# Side-chain substitutions in a minibinder against a YfiR family protein

The target is a YfiR family protein from Simiduia.

Target sequence: MTTILPHDAVAQDRKSSLKAAYIYYFTKFVYWPTESSTRRVCALGSSQDISDALDKVAQKSAGNIEVEFLEQTPDLDTSKCDIVFISNNLAKGQQVNQGTLLVVDEDIQHPEAAVKLVVVNNKLAFVINRTNAKSKNIEISAKLLGLAREVQE

Starting minibinder sequence: SLLSQEEIQEFLDVFFDKRIEAMDKLDKIQRKVRKLRRKAEEEGEEEEEEELEEIIDILDDIMIIIMKFFSAVYNLVIQLDEEEAAAQ

Computed backbone of the complex, before any changes:
Amino acid sequence: MTTILPHDAVAQDRKSSLKAAYIYYFTKFVYWPTESSTRRVCALGSSQDISDALDKVAQKSAGNIEVEFLEQTPDLDTSKCDIVFISNNLAKGQQVNQGTLLVVDEDIQHPEAAVKLVVVNNKLAFVINRTNAKSKNIEISAKLLGLAREVQE
Amino acid sequence: SLLSQEEIQEFLDVFFDKRIEAMDKLDKIQRKVRKLRRKAEEEGEEEEEEELEEIIDILDDIMIIIMKFFSAVYNLVIQLDEEEAAAQ
């Protein structure tokens, strides 16, 4: 019996951890219409690795971030969500409410995504669409824009 | 040869946790400074308001530096993992 994790499983876990860390950073550098000390992240279609990483962020954040895992339904209400994170193509048609930052995982195409996670040269990064964020009444700090791989107007 | 996967993961776990702790403390400090800036604005203390604004910007910069450092370290390890997988 071996307790050594497969190399591919370890690599996927680390990428999922970095994705969760980016979600956490977005809560610090995005300006929502309502002021709050707590931000709610609603995840759709998350793998177990992404779900575990998001839970760890919520646990370690001392109540500054709450994470909820949602099931896709035709009448899903995202009005409570400050961030909606879509990780599955089955959920890629999900619309979000005003005041919600839509973040999509790599390989997910969504016309309203304000942030898209991307892999470039084996590095995880993100692209920001400012028009999509502004259409939901959300502003993104200049400092976060400066970290984006690309900023679309 | 230098570090085992278990040793690398232990370091990454500590770094993940400590990054959140540092960010939360910086955010807490920044919220307090923003409150002081609002008070200075209400009282017409323009020089104090400007100084507090500079402190807020420095705190933002520190949080960005932490994000950049964390991302660089994680991406380095992810790239090494991917290169190892491709070589097999």
């Amino acid at each position: 019996m071996t307790t050594i994790l497969p190399h591919d499983a370890v690599a996927q876990d680390r990428k999922s951890s970095l994705k969760a860390a980016y979600i956490y950073y977005f809560t610090k550098f995005v300006y929502w219409p309502t002021e709050s000390s707590t931000r709610r992240v609603c995840a759709l279609g998350s793998s177990q690795d992404i779900s575990d990483a998001l839970d760890k962020v919520a646990q370690k954040s001392a109540g500054n971030i709450e994470v909820e895992f949602l099931e896709q339904t035709p009448d899903l209400d995202t009005s409570k969500c400050d961030i909606v994170f879509i990780s599955n193509n089955l959920a890629k048609g999900q619309q979000v409410n005003q005041g919600t930052l839509l973040v999509v995982d790599e390989d997910i195409q969504h016309p309203e995504a304000a942030v898209k996670l991307v892999v470039v040269n084996n590095k995880l990064a993100f692209v920001i669409n400012r028009t999509n964020a502004k259409s939901k009444n959300i502003e993104i700090s200049a400092k976060l824009l400066g970290l984006a791989r690309e900023v679309q107007e | 040869s230098l570090l085992s996967q278990e040793e690398i993961q232990e370091f990454l776990d500590v770094f993940f946790d400590k990054r959140i702790e540092a960010m939360d403390k910086l955010d807490k400090i920044q919220r307090k400074v923003r409150k002081l800036r609002r008070k200075a604005e209400e009282e017409g203390e323009e020089e104090e308001e400007e100084e507090l604004e500079e402190i807020i910007d420095i705190l933002d910069d520190i949080m960005i530096i932490i994000m950049k450092f964390f991302s660089a370290v994680y991406n380095l390890v992810i790239q090494l993992d991917e290169e190892e997988a491709a070589a097999q």

Every structure and outcome described here is a computed prediction, and none draws on a binding measurement.

## Trial 1: Met67 to Gln and Asn75 to Trp

Both substitutions lie in the binder's second helix. Met67 rests against the target's Tyr22, Tyr25, Phe126 and Leu147, while Asn75 touches Lys123 and hydrogen-bonds to the Leu124 backbone. The variant is predicted to bind far worse than the reference, meaning the best design so far, here the starting one.

Gln67 retains only Tyr25, probably because a polar amide suits this hydrophobic pocket poorly. Trp75 gains contact with Leu18 but hydrogen-bonds to the Asn122 backbone instead. Either change could contribute.

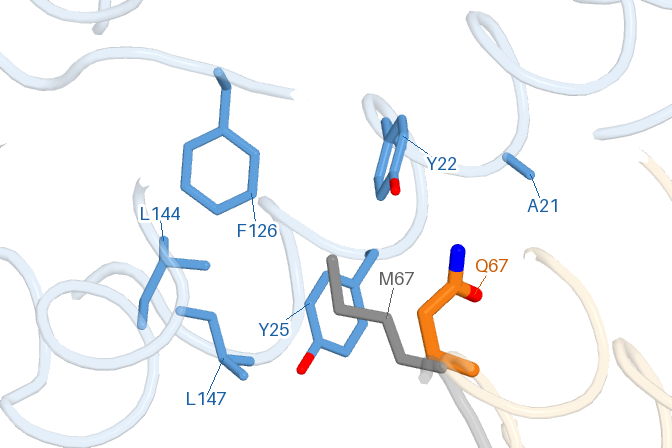
Met67 to Gln near the target's Tyr22, Tyr25, Phe126 and Leu147, with the old side chain gray, the new one orange and target residues blue. Dashes in these pictures mark polar contacts in a single prediction; only those that persist from model to model count as bonds in the text.

## Trial 2: Ile8 to Asp and Asp27 to Asn

In the first helix, Ile8 only grazes the target's Arg14, and Asp27 forms a salt bridge with its Lys28. This pair ranks worse and is dropped.

Asp8 remains peripheral, while Asn27 trades the salt bridge for a hydrogen bond to the target's Tyr24. The lost charge pairing may matter, as may aspartate's weak preference for helices at position 8.

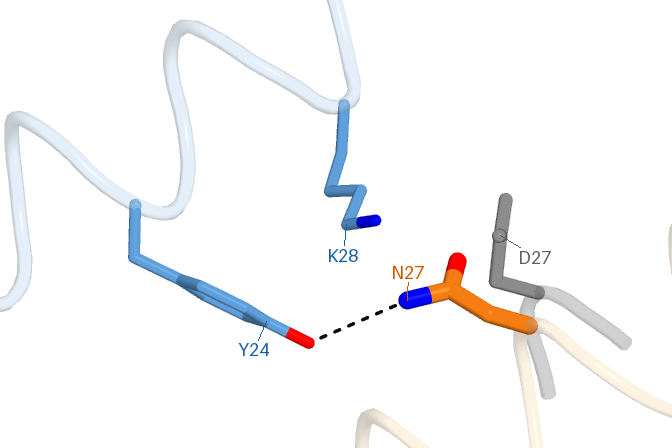
Asp27 to Asn beside the target's Tyr24 and Lys28.

## Trial 3: Met23 to Leu and Lys68 to Leu

Met23, in the first helix, lies against the target's Tyr24 and Tyr25; Lys68, in the second, meets its Leu147. The substitutions are predicted to be harmful together, so the reference stands.

Both leucines keep these partners, but the binder's Asp24 loses its hydrogen bond to Tyr24, and its Arg19 leaves Tyr25. Branched leucine may fit less readily than flexible methionine and disturb its neighbours.

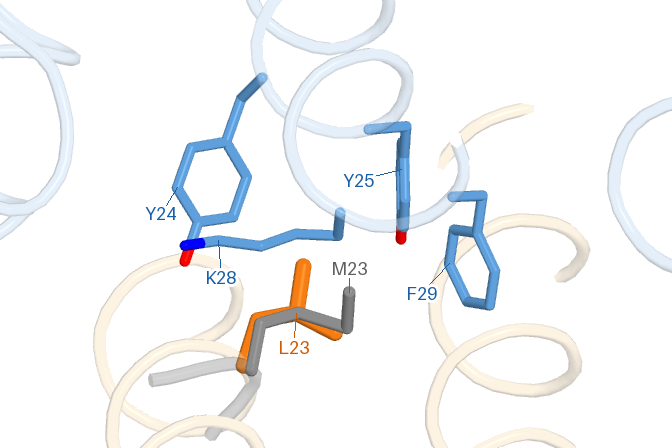
Met23 to Leu among the target's Tyr24, Tyr25, Lys28 and Phe29.

## Trial 4: Leu12 to Tyr and Asp24 to Asn

On the first helix, Leu12 leans on the target's Arg14. Asp24 hydrogen-bonds to the target's Tyr24 and Asn64 and forms a salt bridge with Lys28. By the model, the variant is much less likely to bind, and it is discarded.

Tyr12 adds a hydrogen bond to the Arg14 backbone, while Asn24 gives up the salt bridge and the bond to Asn64. The binder's Gln5 also loses Arg14, and its Phe70 loses Leu18 and Ala21, suggesting that the bulky ring shifts the helices.

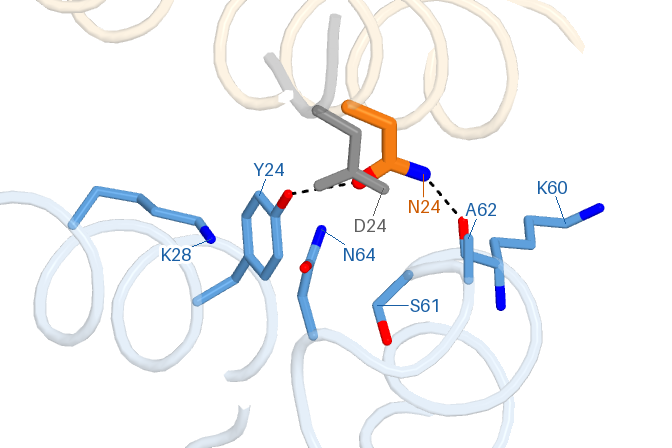
Asp24 to Asn near the target's Tyr24, Lys28, Lys60 and Asn64.

## Trial 5: Asp24 to Asn and Ile64 to Leu

The substitution at Asp24, partner of the target's Tyr24, Lys28 and Asn64, now accompanies one at Ile64, which contacts Phe29, Lys143 and Leu147 from the second helix. The pair is predicted to be harmless but no improvement, and is not kept.

Leu64 preserves the packing. Asn24 loses the salt bridge but hydrogen-bonds to Tyr24, Asn64 and the Lys60 backbone. Its charge therefore seems dispensable, which points to Tyr12 as the likelier problem in trial 4.

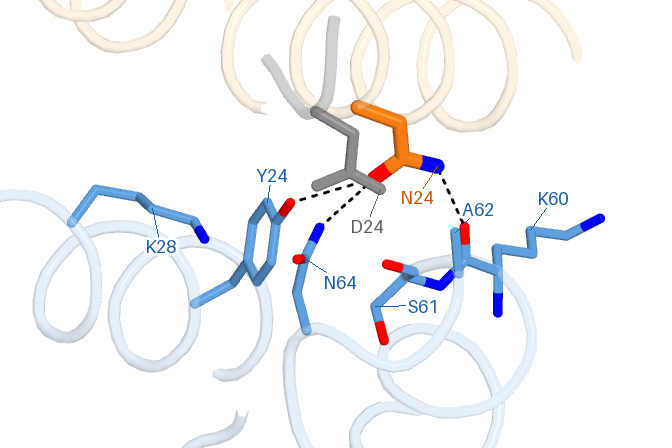
Asp24 to Asn with the target's Tyr24, Lys28, Lys60, Ser61 and Asn64.

## Trial 6: Tyr74 to Phe and Asn75 to His

These residues are neighbours in the second helix. Tyr74 covers the target's Arg14, Ser17 and Leu18, and Asn75 bonds to its Leu124 backbone. The resulting design is predicted to bind worse and is set aside.

His75 keeps that hydrogen bond and adds Leu18, whereas Phe74 touches only Leu18. The missing hydroxyl, which suits the polar surroundings of Arg14 and Ser17, is the more plausible cause.

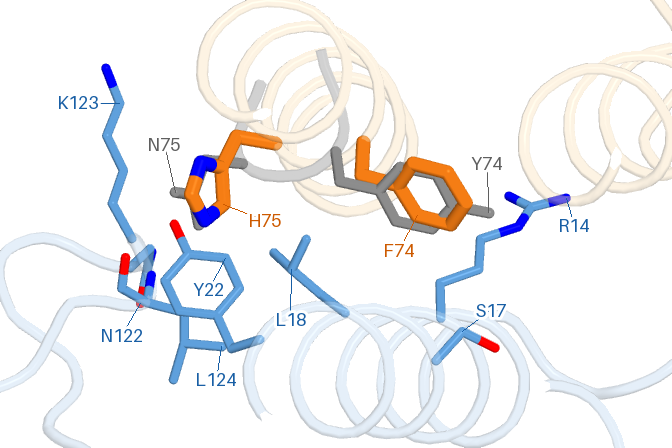
Tyr74 to Phe and Asn75 to His near the target's Arg14, Ser17, Leu18 and Leu124.

## Trial 7: Met67 to Phe and Ser71 to Ala

Met67 occupies the target's hydrophobic pocket, and Ser71, a helical turn away, hydrogen-bonds to the target's Tyr22. The combination ranks better and becomes the reference.

Phe67 keeps Tyr22, Tyr25, Phe126 and Leu147 and also reaches Phe29 and Leu144. Ala71 still touches Tyr22, without the hydrogen bond. The ring probably fills the pocket more completely, and alanine favors a helix, but their contributions cannot be separated.

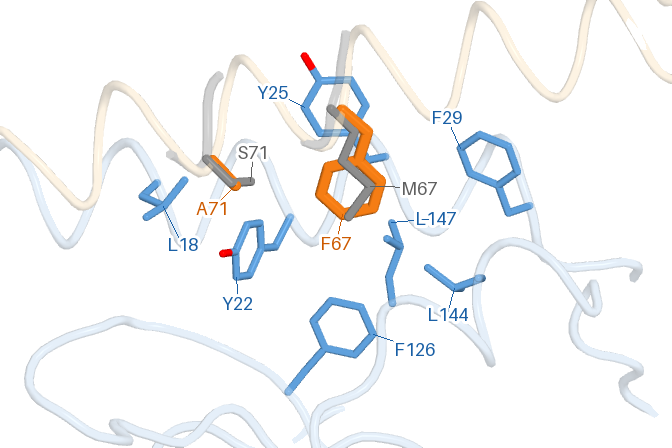
Met67 to Phe and Ser71 to Ala among the target's Tyr22, Tyr25, Phe29, Phe126, Leu144 and Leu147.

## Trial 8: Gln9 to Glu and Val77 to Trp

Both residues meet the target's Arg14, Gln9 through a hydrogen bond from the first helix and Val77 through packing from the second. Predicted binding is far worse, and neither substitution is retained.

Glu9 makes a salt bridge and Trp77 lies against the arginine, yet the binder's Gln5 and Leu12 both lose it. The large indole may crowd a site that several side chains share.

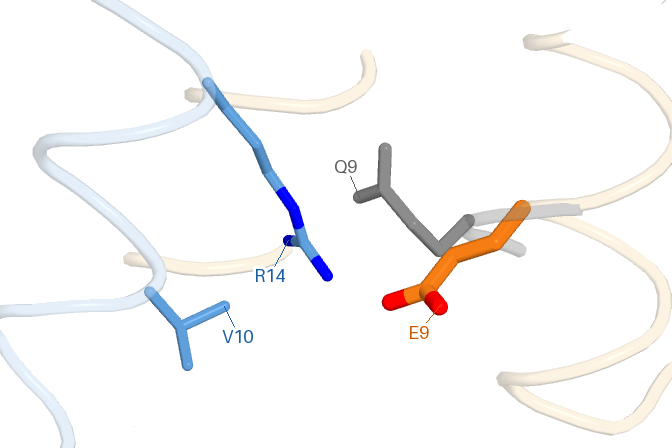
Gln9 to Glu near the target's Val10 and Arg14.

## Trial 9: Phe16 to Trp and Asp57 to His

Phe16, in the first helix, sits against the target's Ser17, Lys56 and Val57. Asp57, in the second, forms a salt bridge with its Lys143. This variant ranks worse, leaving the reference unchanged.

Trp16 additionally reaches Ala21, but the binder's Ile20 comes away from Tyr24, and His57 scarcely meets Lys143. Both the extra bulk and the lost charge are plausible causes.

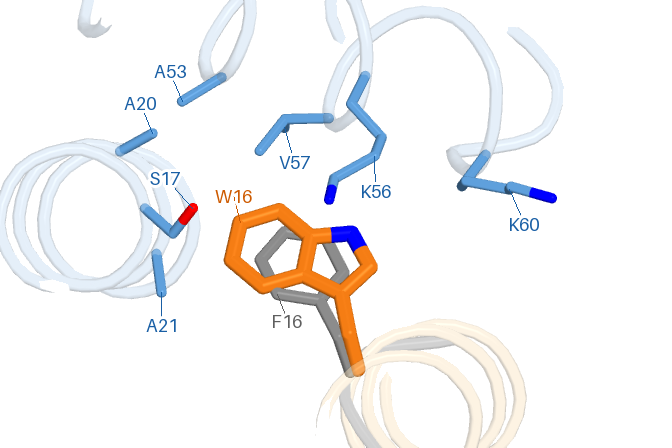
Phe16 to Trp beside the target's Ser17, Ala21, Lys56 and Val57.

## Trial 10: Asp27 to Glu and Asn75 to Leu

Asp27 pairs with the target's Lys28, and Asn75 hydrogen-bonds to its Leu124 backbone. Together the substitutions are predicted to be very harmful, and they are rejected.

Glu27 preserves the salt bridge. Leu75 contacts Leu18, Lys123 and Leu124, but its side chain cannot hydrogen-bond, and the binder's Phe67 loses Phe29 and Leu144. The missing backbone bond is the likelier explanation.

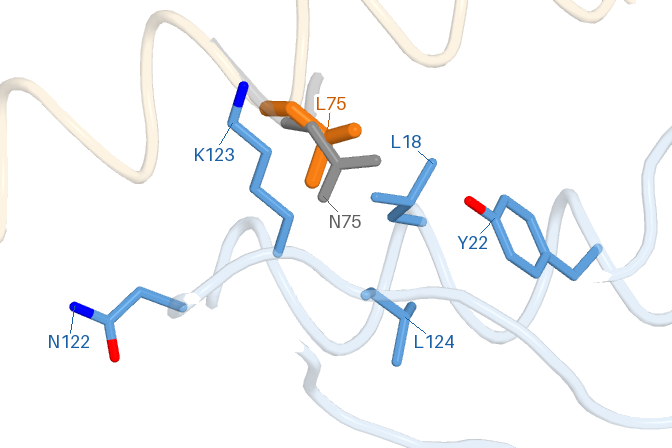
Asn75 to Leu near the target's Leu18, Lys123 and Leu124.

## Trial 11: Arg31 to Thr and Phe67 to Tyr

Arg31, in the first helix, touches the target's Ser37 and lies near the like-charged Lys28, while Phe67 fills the hydrophobic pocket. The design ranks far worse and is not carried forward.

Thr31 makes no lasting contact, and Tyr67 loses Phe29, Phe126 and Leu144. The pocket probably accommodates a hydroxyl poorly, since burying one without a partner is costly.

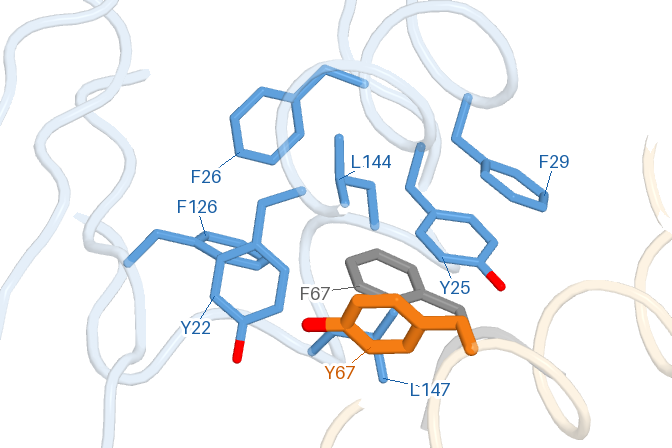
Phe67 to Tyr among the target's Tyr22, Tyr25, Phe29, Phe126 and Leu144.

## Trial 12: Phe67 to Ala and Asn75 to Ser

Phe67 spans the target's pocket from Tyr22 to Leu147, and Asn75 reaches its Leu124 backbone. With both shortened, the model finds binding much less likely, so the reference holds.

Ala67 touches only Tyr25, and Ser75 merely brushes Leu18. The smaller side chains presumably leave the pocket empty and the backbone out of reach.

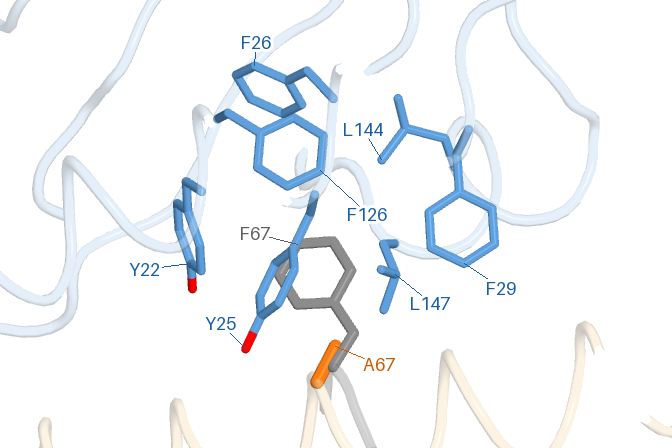
Phe67 to Ala with the target's Tyr22, Tyr25, Phe126, Leu144 and Leu147.

## Trial 13: Asp17 to His and Asp27 to Glu

These first-helix aspartates form salt bridges with the target's Lys60 and Lys28, respectively. The variant ranks about level with the reference, which stays.

His17 still lies against Lys60 without a salt bridge, and Glu27 keeps its pairing. The charge at position 17 appears optional, and the tolerance of Glu27 further implicates Leu75 in trial 10.

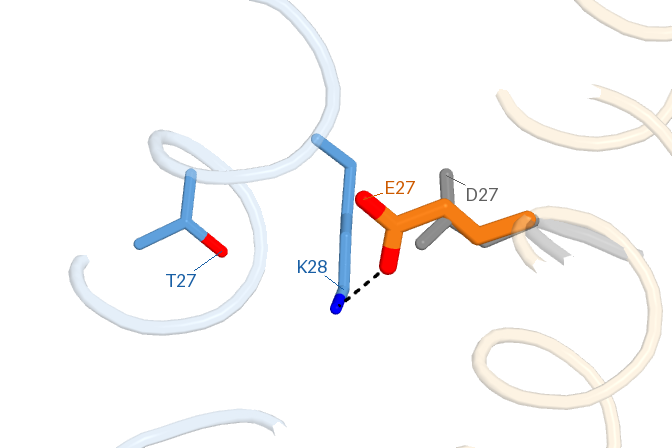
Asp27 to Glu beside the target's Thr27 and Lys28.

## Trial 14: Arg19 to Ser and Asn75 to His

In the reference, Arg19 of the first helix hardly contacts the target's Tyr25, while Asn75 touches Lys123 and bonds to the Leu124 backbone. The new design is predicted to bind better and takes over as the reference.

Ser19 stays peripheral. His75 keeps the backbone bond and adds Leu18, and the binder's Glu82 gains a salt bridge with Lys15. Histidine may help by combining hydrogen bonding with a packing surface. It also appeared in trial 6, however, so that loss probably reflects Phe74, and Ser19 may share the credit here.

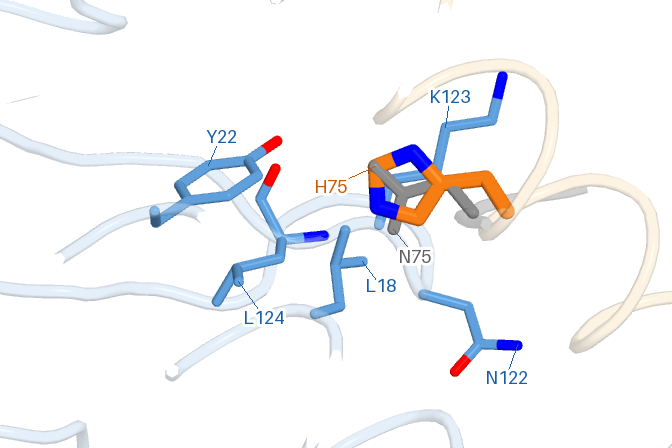
Asn75 to His near the target's Leu18, Asn122, Lys123 and Leu124.

## Trial 15: Met23 to Gln and Asp24 to Ile

Met23 now contacts the target's Tyr24, Tyr25 and Lys28. The adjacent Asp24 hydrogen-bonds to the target's Tyr24 and Ser61 and pairs with Lys28. Changing both is predicted to be harmful, and the reference is kept.

Gln23 loses Lys28, and Ile24 merely touches Ser61. Since asparagine was tolerated at position 24 in trial 5, the lost hydrogen bonds probably matter more than the charge, though Gln23 may also contribute.

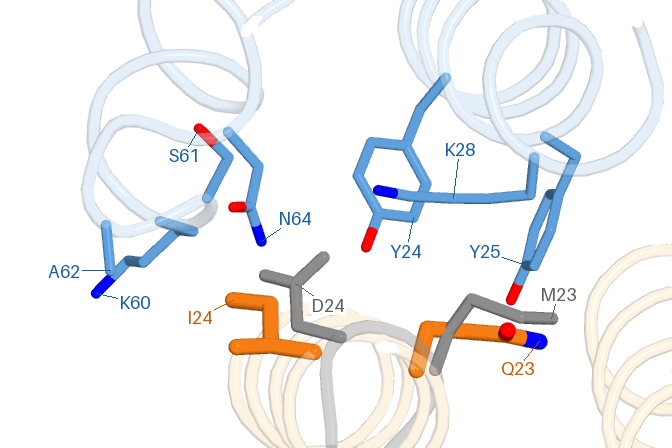
Met23 to Gln and Asp24 to Ile near the target's Tyr24, Tyr25, Lys28 and Ser61.

## Trial 16: Asp60 to Glu and Asp61 to Ser

In the second helix, Asp60 rests on the target's Lys143, and Asp61 forms a salt bridge with it. Predicted binding is essentially unchanged, and the pair is not adopted.

The longer Glu60 gains a hydrogen bond to the target's Tyr31, while Ser61 all but loses Lys143. The changes may offset each other, or both may matter little.

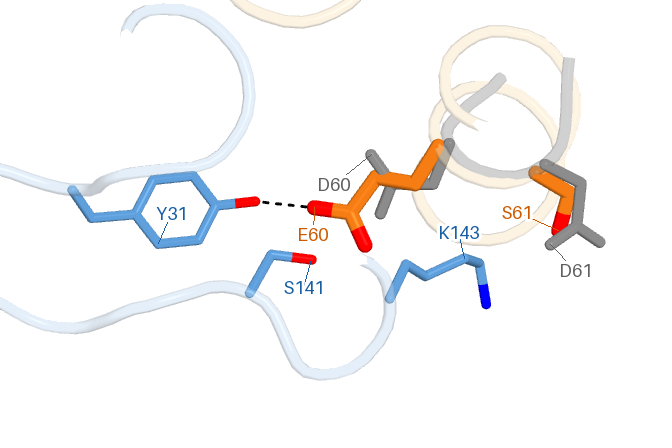
Asp60 to Glu and Asp61 to Ser with the target's Tyr31, Ser141 and Lys143.

## Trial 17: Leu12 to Phe and Asp17 to Glu

Leu12 lies against the target's Arg14, and Asp17 pairs with its Lys60. By the model, this variant is less likely to bind, so it is dropped.

Phe12 has no persistent target contact, Glu17 loses the salt bridge, and the binder's Ile78 and Glu82 leave Lys15. That bridge seemed dispensable in trial 13, so an aromatic ring at position 12 is again the stronger suspect.

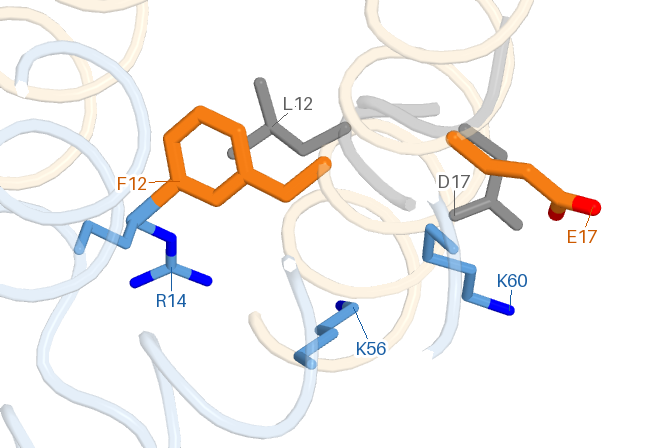
Leu12 to Phe and Asp17 to Glu near the target's Arg14, Lys56 and Lys60.

## Trial 18: Arg31 to Asn and Asp60 to Glu

Arg31 touches the target's Ser37, and Asp60 its Lys143. The pair is predicted to be harmless, without any gain, and the reference remains.

Asn31 loses steady contact, while Glu60 adds Phe29 and hydrogen bonds to Tyr31 and Ser141. These extra contacts bring no evident benefit. Arg31 appears expendable, which supports Tyr67 as the cause in trial 11.

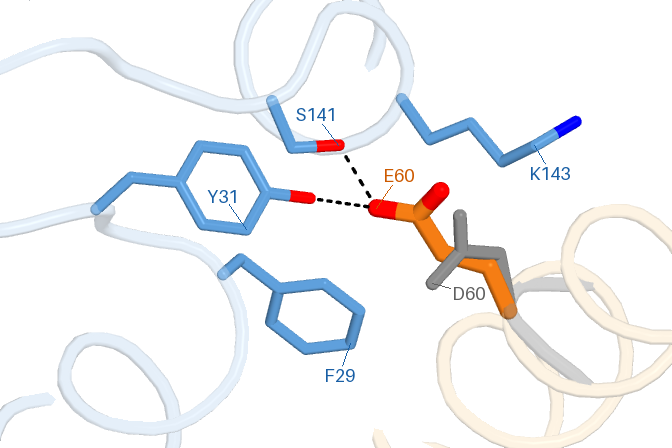
Asp60 to Glu among the target's Phe29, Tyr31, Ser141 and Lys143.

## The final design

The best design is that of trial 14, which carries Arg19 to Ser, Met67 to Phe, Ser71 to Ala and Asn75 to His. It ranks far better than the starting design, and its interface is predicted with confidence.

Final sequence: SLLSQEEIQEFLDVFFDKSIEAMDKLDKIQRKVRKLRRKAEEEGEEEEEEELEEIIDILDDIMIIIFKFFAAVYHLVIQLDEEEAAAQ

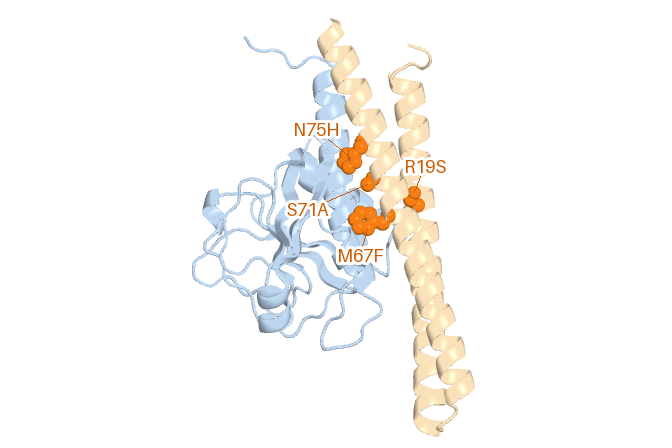
The final complex, with the target pale blue, the binder pale orange and the side chains that differ from the start as orange spheres.

## What the predictions favor

Because substitutions were tested in pairs, preferences at single positions are inferences. The clearest is for phenylalanine at binder position 67, filling the pocket formed by the target's Tyr22, Tyr25, Phe126, Leu144 and Leu147, with alanine nearby at 71. Designs with glutamine, tyrosine or alanine at 67 all rank far worse. At position 75, the predictions favor histidine or asparagine, which hydrogen-bond to the target's Leu124 backbone, over leucine, serine or tryptophan.

Around the target's Arg14, they favor keeping the binder's Leu12, Tyr74 and Val77 and avoiding aromatic bulk at 12 and 77. Along the first helix, they favor Phe16, Met23, a hydrogen-bonding residue at 24 and an acidic one at 27. Binder positions 17, 31, 60, 61 and 64 appear more permissive. Overall, the predictions favor a well-filled hydrophobic pocket and preserved hydrogen bonds over additional contacts at the polar rim.